The target is 5-hydroxyisourate hydrolase from Bacillales.

Target sequence: MPSLSTHVLDLHHGIPAQNVKIELFYQQENEPKELITTVITNSDGRCDEQMVTNENWRQGTYELVFHVSDYYKAKNVCLPTPNFLTTVPVRFNMTESPSHYHVPLLVTPWGYQVYRGS

Starting nanobody, numbered sequentially along the chain: QVQLQESGGGLVQTGGSLRLSCKASGRTFTIIGAAWSRQAPGKQREFVASIIWRDGTTYYSGSVKGRFTVSRDNAKETVYLQMNDLKPEDSAVYYCAAFVLEYDDDGPDIYLYWGRGTQVTVSS

All structures described here, and all gains, losses and ties, are computed estimates rather than measurements.

## Variant 1: I52T/G107H

I52T/G107H ranks level with the starting design, which remains the reference. In the binder's CDR2, I52 rests against target Q113, whereas the smaller threonine only grazes Q113 and L11. In CDR3, G107 skims target G117 and S118, and its histidine replacement lies against target H100. The loss and the gain may cancel, or neither may matter much.

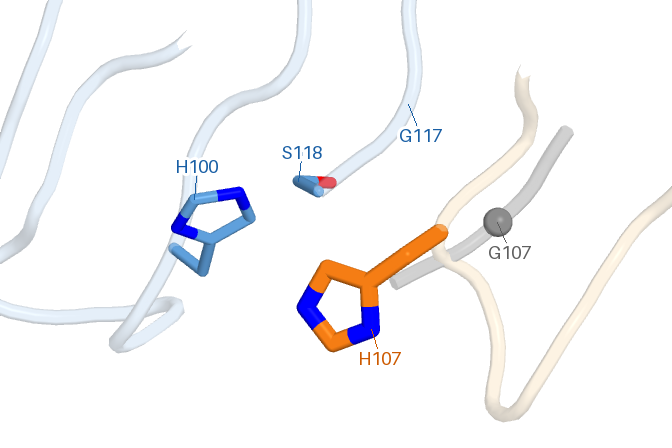
G107H near target H100, G117 and S118, with the old side chain in gray, the new one in orange and target residues in blue. Throughout, dashed lines are the polar contacts of just the one model drawn; a bond that most other predictions lack is treated as absent in the text.

## Variant 2: G33L/D109Q

G33L/D109Q is predicted to impair binding severely. Binder G33, in CDR1, lies at the edge of target L11. D109, in CDR3, hydrogen-bonds to target H7 and H102 and forms a salt bridge with R46. The variant cannot be placed reliably on the target. Leucine may crowd a space suited to glycine, and glutamine lacks the charge for the salt bridge, but their effects cannot be separated.

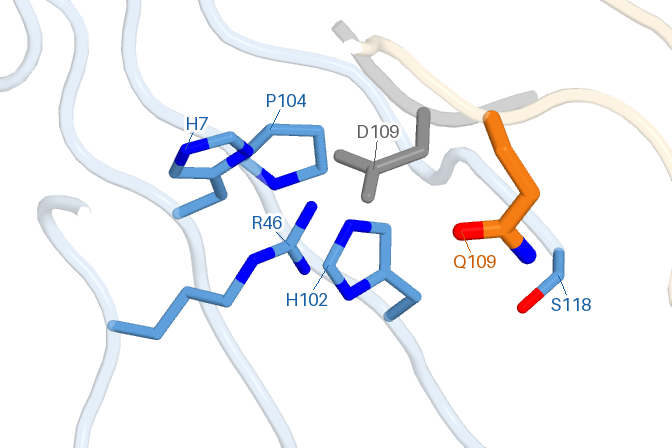
D109Q with target H7, R46, H102, P104 and S118.

## Variant 3: L112S

L112S ranks lower than the reference. The CDR3 leucine covers target G14 and I15, and with serine the binding geometry becomes uncertain. This single substitution suggests that the patch needs a nonpolar partner with more reach than a small hydroxyl side chain.

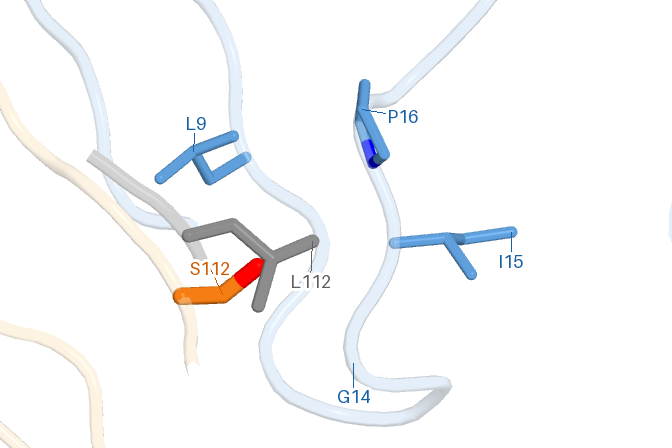
L112S with target L9, G14, I15 and P16.

## Variant 4: G33R/I110Y

By the score, G33R/I110Y is far inferior. Binder I110, in CDR3, nestles against target L9, P104, L105 and L106 while its backbone hydrogen-bonds to H7. No dependable model of the variant complex emerges. Tyrosine may be too large for this hydrophobic site, and arginine brings bulk and charge to the glycine position beside target L11. Either could account for the drop.

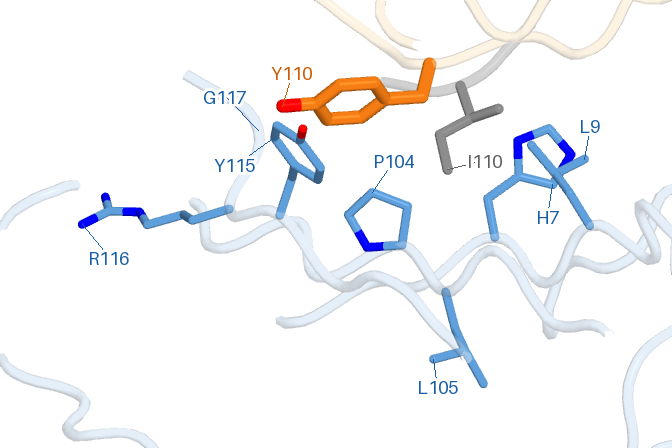
I110Y with target H7, L9, P104, L105, Y115, R116 and G117.

## Variant 5: I110N/L112Q

I110N/L112Q is predicted to destabilize the complex. Both binder residues normally meet largely nonpolar surfaces, I110 around target L9 and P104, and L112 at G14 and I15. The new contacts cannot be assigned with confidence. Amides are costly to remove from water unless they find hydrogen-bond partners, so they are probably poor substitutes for these hydrocarbon side chains.

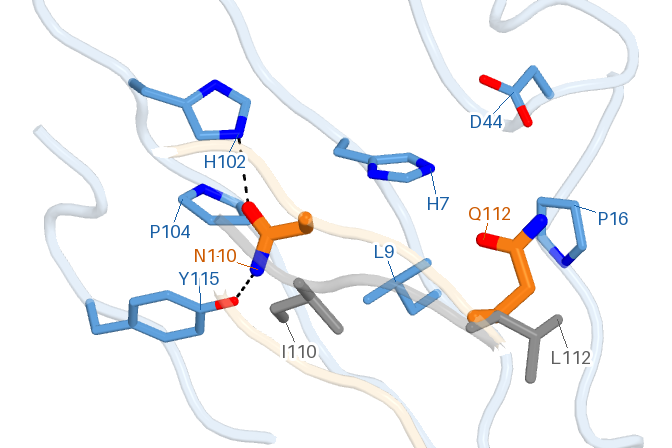
I110N and L112Q with target H7, L9, P16, D44, H102, P104 and Y115.

## Variant 6: S50F

S50F ranks far below the reference. The small CDR2 serine already sits against target L11, and phenylalanine leaves the nanobody without a well-defined position on the target. A ring would suit leucine chemically, so the likely obstacle is lack of room.

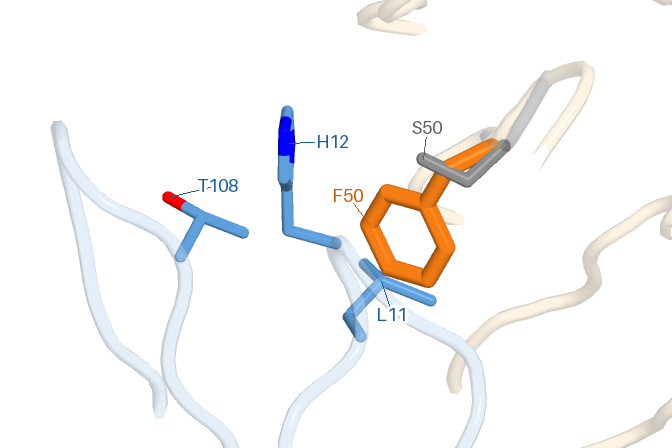
S50F laid onto the earlier design's pose, with target L11, H12 and T108.

## Variant 7: G107S/P108S

G107S/P108S is predicted to improve binding and becomes the reference. Binder P108 leans on target G117, whereas S108 hydrogen-bonds to the terminal S118 through both backbone and side chain. S107, like the glycine before it, makes only marginal contact, and binder L101 loses its contact with target Y115. Unlike proline, serine offers a backbone NH and a hydroxyl, which plausibly explains the gain, although neither substitution is tested alone.

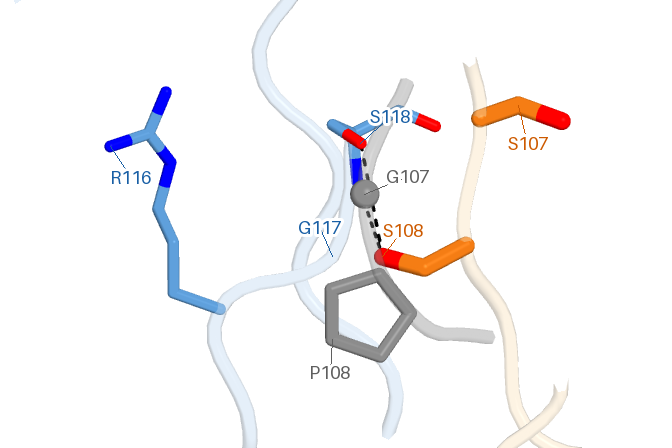
P108S and G107S with target R116, G117 and S118.

## Variant 8: A34P/L112D

A34P/L112D is inferior by the score, and the reference stands. Binder A34, in CDR1, just reaches target L11, while L112 covers G14 and I15. The variant's placement is unresolved. Aspartate would put a charge on a nonpolar patch, in keeping with the other polar replacements at 112, and proline may also distort the binder's backbone.

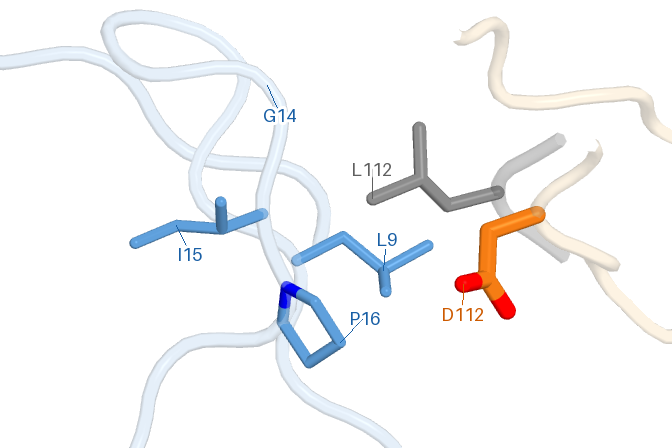
L112D with target L9, G14, I15 and P16.

## Variant 9: I52F

I52F is predicted to stabilize the complex and is carried forward. In the current reference, binder I52 rests only on target L11. Phenylalanine keeps that contact and extends across L106, T108, G111, Y112 and Q113, while nearby binder Y59 settles against T108. The ring appears to fill space that isoleucine leaves open, in contrast to the apparent crowding at position 50.

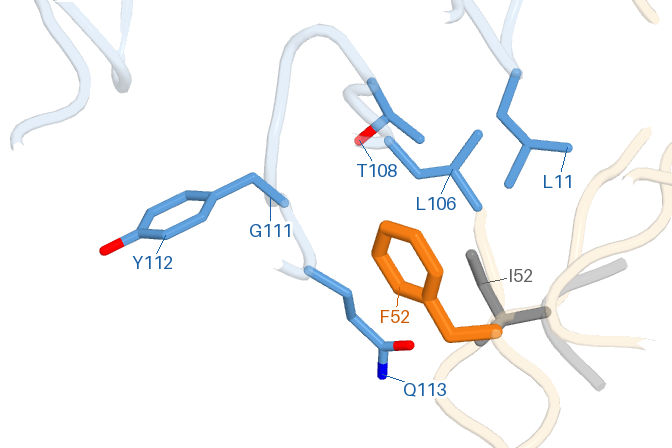
I52F with target L11, L106, T108, G111, Y112 and Q113.

## Variant 10: F52L/S108K

F52L/S108K ranks lower. Of the ring's target contacts, leucine retains only L11 and Q113. Binder K108 lies against target G117 and makes a backbone hydrogen bond there, replacing the one from S108 to S118. Binder L101 regains target Y115, but this does not compensate. Reduced coverage at 52 is a plausible cause, and the shifted hydrogen bond may contribute.

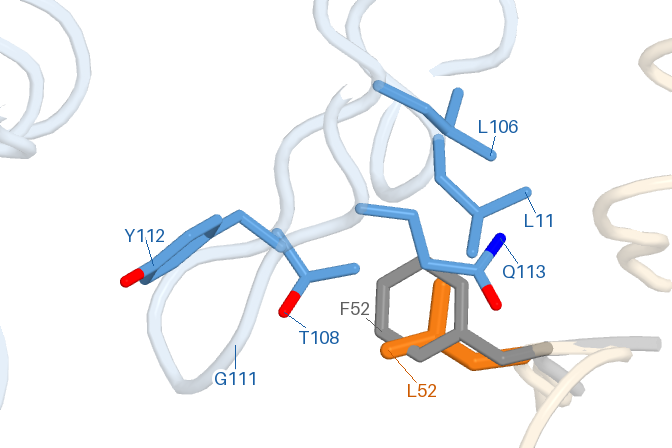
F52L with target L11, L106, T108, G111, Y112 and Q113.

## Variant 11: A35I/R54L

A35I/R54L is predicted to impair binding. In CDR1, isoleucine turns alanine's glancing contact with target L11 into packing against L11, H12 and H13. In CDR2, position 54 stays at the fringe of target Q113 with either side chain, and binder Y59 loses target T108. These contacts do not readily explain the decline, which shows that touching more of the target need not help.

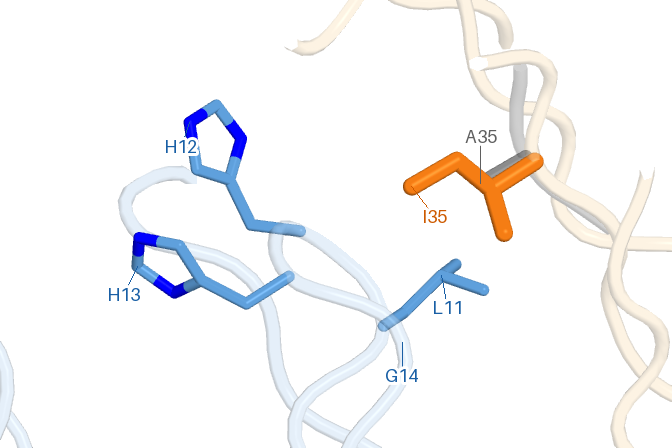
A35I with target L11, H12, H13 and G14.

## Variant 12: F52I/D106G

F52I/D106G ranks below the reference. Restoring isoleucine shrinks the broad footprint of binder F52 to target L11 alone. In CDR3, D106 has a backbone hydrogen bond to target S118, which G106 only brushes. The result agrees with the advantage of phenylalanine in variant 9, though a more flexible loop could add to the loss.

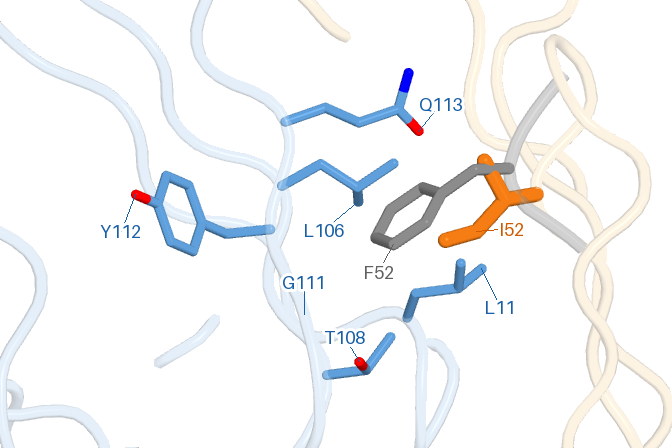
F52I with target L11, L106, T108, G111, Y112 and Q113.

## Variant 13: D109A/L112I

D109A/L112I is superior by the score and becomes the reference. Binder I112 keeps target G14 and I15 and adds L9 and P16. A109 gives up the hydrogen bonds to target H7 and H102 and the salt bridge with R46, and binder S108 and I110 lose backbone hydrogen bonds. I110 also leaves target Y115.

Meanwhile, binder R54 meets Y115 and hydrogen-bonds to the backbone of target V114, and binder D55 bonds to target Q113. The better hydrophobic fit at 112 and these CDR2 contacts may together outweigh the losses.

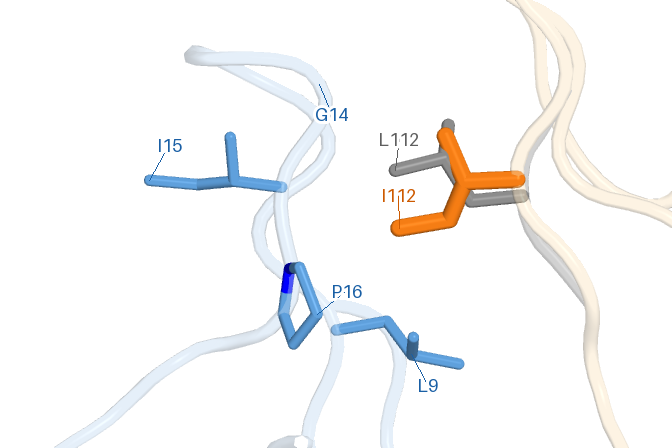
L112I with target L9, G14, I15 and P16.

## Variant 14: G33R/Y59F

G33R/Y59F is predicted to destabilize the complex greatly. Binder G33 borders target L11 and L106, and Y59 lies against target T108 and W110. The modelled arrangement is too uncertain to reveal new contacts. Phenylalanine removes only a hydroxyl, so arginine is the likelier cause. Every variant that enlarges G33 ranks far lower, although each carries a second substitution.

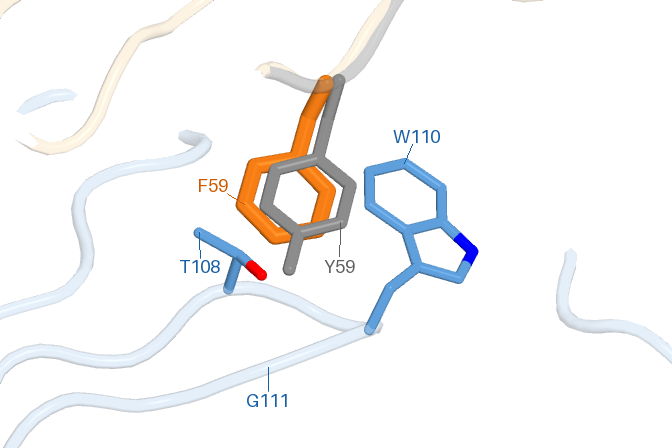
Y59F laid onto the earlier design's pose, with target T108, W110 and G111.

## Variant 15: A34K/D106E

A34K/D106E ranks far lower than the reference. Lysine, like alanine, hardly reaches target L11, and neither acid at binder position 106 holds a persistent target contact. The interface contacts therefore do not explain the result. One possibility is that lysine disturbs the nanobody's own packing.

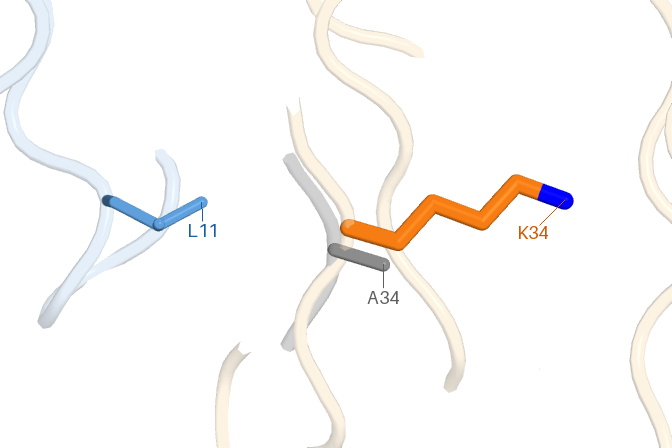
A34K with target L11.

## Variant 16: I32V/A109D

I32V/A109D ranks higher and is adopted as the reference. The restored binder D109 again hydrogen-bonds to target H7 and H102 and pairs with R46, while binder I110 regains target Y115. In CDR1, the shorter V32 keeps Y115 but loses target L106. Recovery of the polar network is the likelier source of the gain, suggesting that variant 13 advanced despite losing the aspartate.

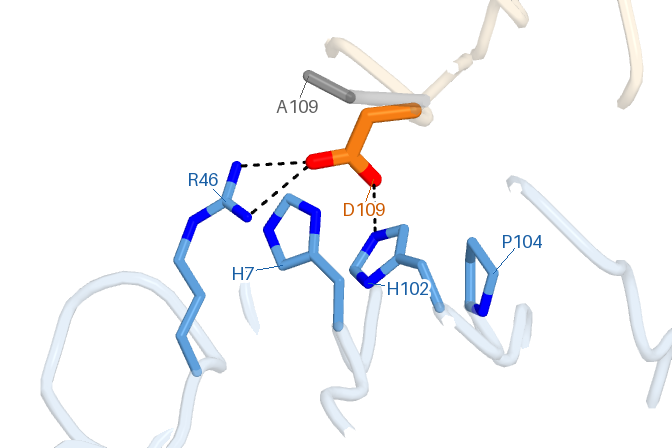
A109D with target H7, R46, H102 and P104.

## Variant 17: W53F/L101F

W53F/L101F is predicted to improve binding, and both substitutions are kept. In CDR3, L101 has no lasting target contact in the reference, whereas F101 reaches target Y115, pairing two aromatic side chains. Neither residue at binder position 53 steadily engages the target, but neighbouring R54 now lies against target Q113. The new ring contact is the most direct explanation, though W53F could act through the shape of CDR2.

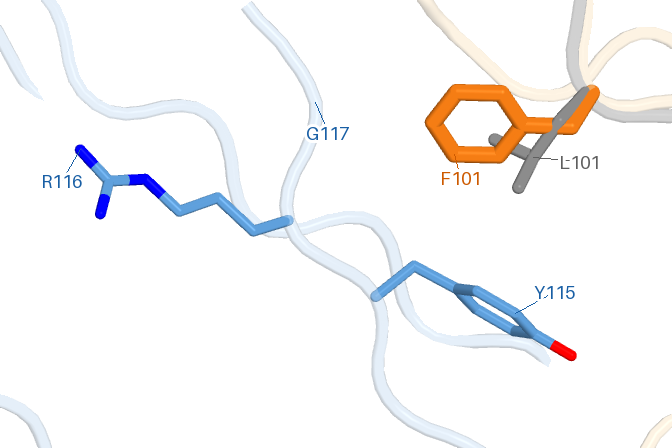
L101F with target Y115, R116 and G117.

## The resulting design

Variant 17 is the best design overall. It carries I32V/I52F/W53F/L101F/G107S/P108S/L112I, ranks far above the start and has a confidently modelled interface.

Final sequence: QVQLQESGGGLVQTGGSLRLSCKASGRTFTIVGAAWSRQAPGKQREFVASIFFRDGTTYYSGSVKGRFTVSRDNAKETVYLQMNDLKPEDSAVYYCAAFVFEYDDDSSDIYIYWGRGTQVTVSS

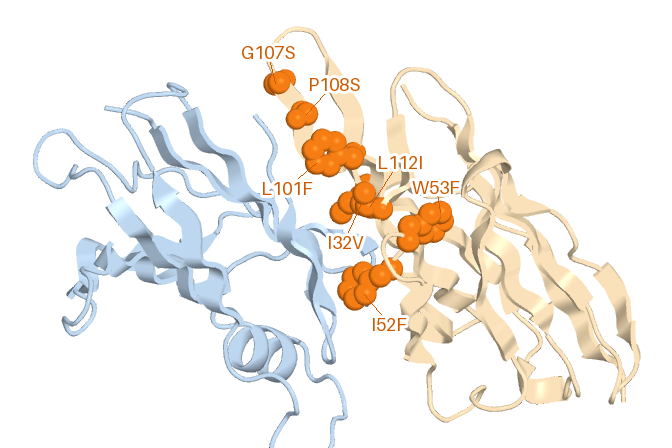
The whole final complex, with the target in pale blue, the binder in pale orange and side chains that differ from the start as orange spheres.

## What the target asks of a binder

The predictions favor well-fitted nonpolar side chains over the target's strands. Binder position 52 does best with phenylalanine, spanning target L11, L106 and the stretch from T108 to Q113. Binder I110 and I112 flank target L9, reaching P104 on one side and G14, I15 and P16 on the other, while V32 and F101 meet target Y115. Binder F47, Y59, F99 and W114 supply further aromatic contacts, although none is varied alone.

Polar groups are favored where the target offers partners: an aspartate at binder 109 for target H7, H102 and R46, a serine at 108 for target S118, and an arginine at 54 for target Q113 and the V114 backbone.

The predictions disfavor a ring at binder position 50, a smaller aliphatic residue in place of F52, and polar or charged residues at 112. On evidence from paired substitutions only, they also favor keeping isoleucine at 110 and leaving G33, A34 and A35 small beside target L11.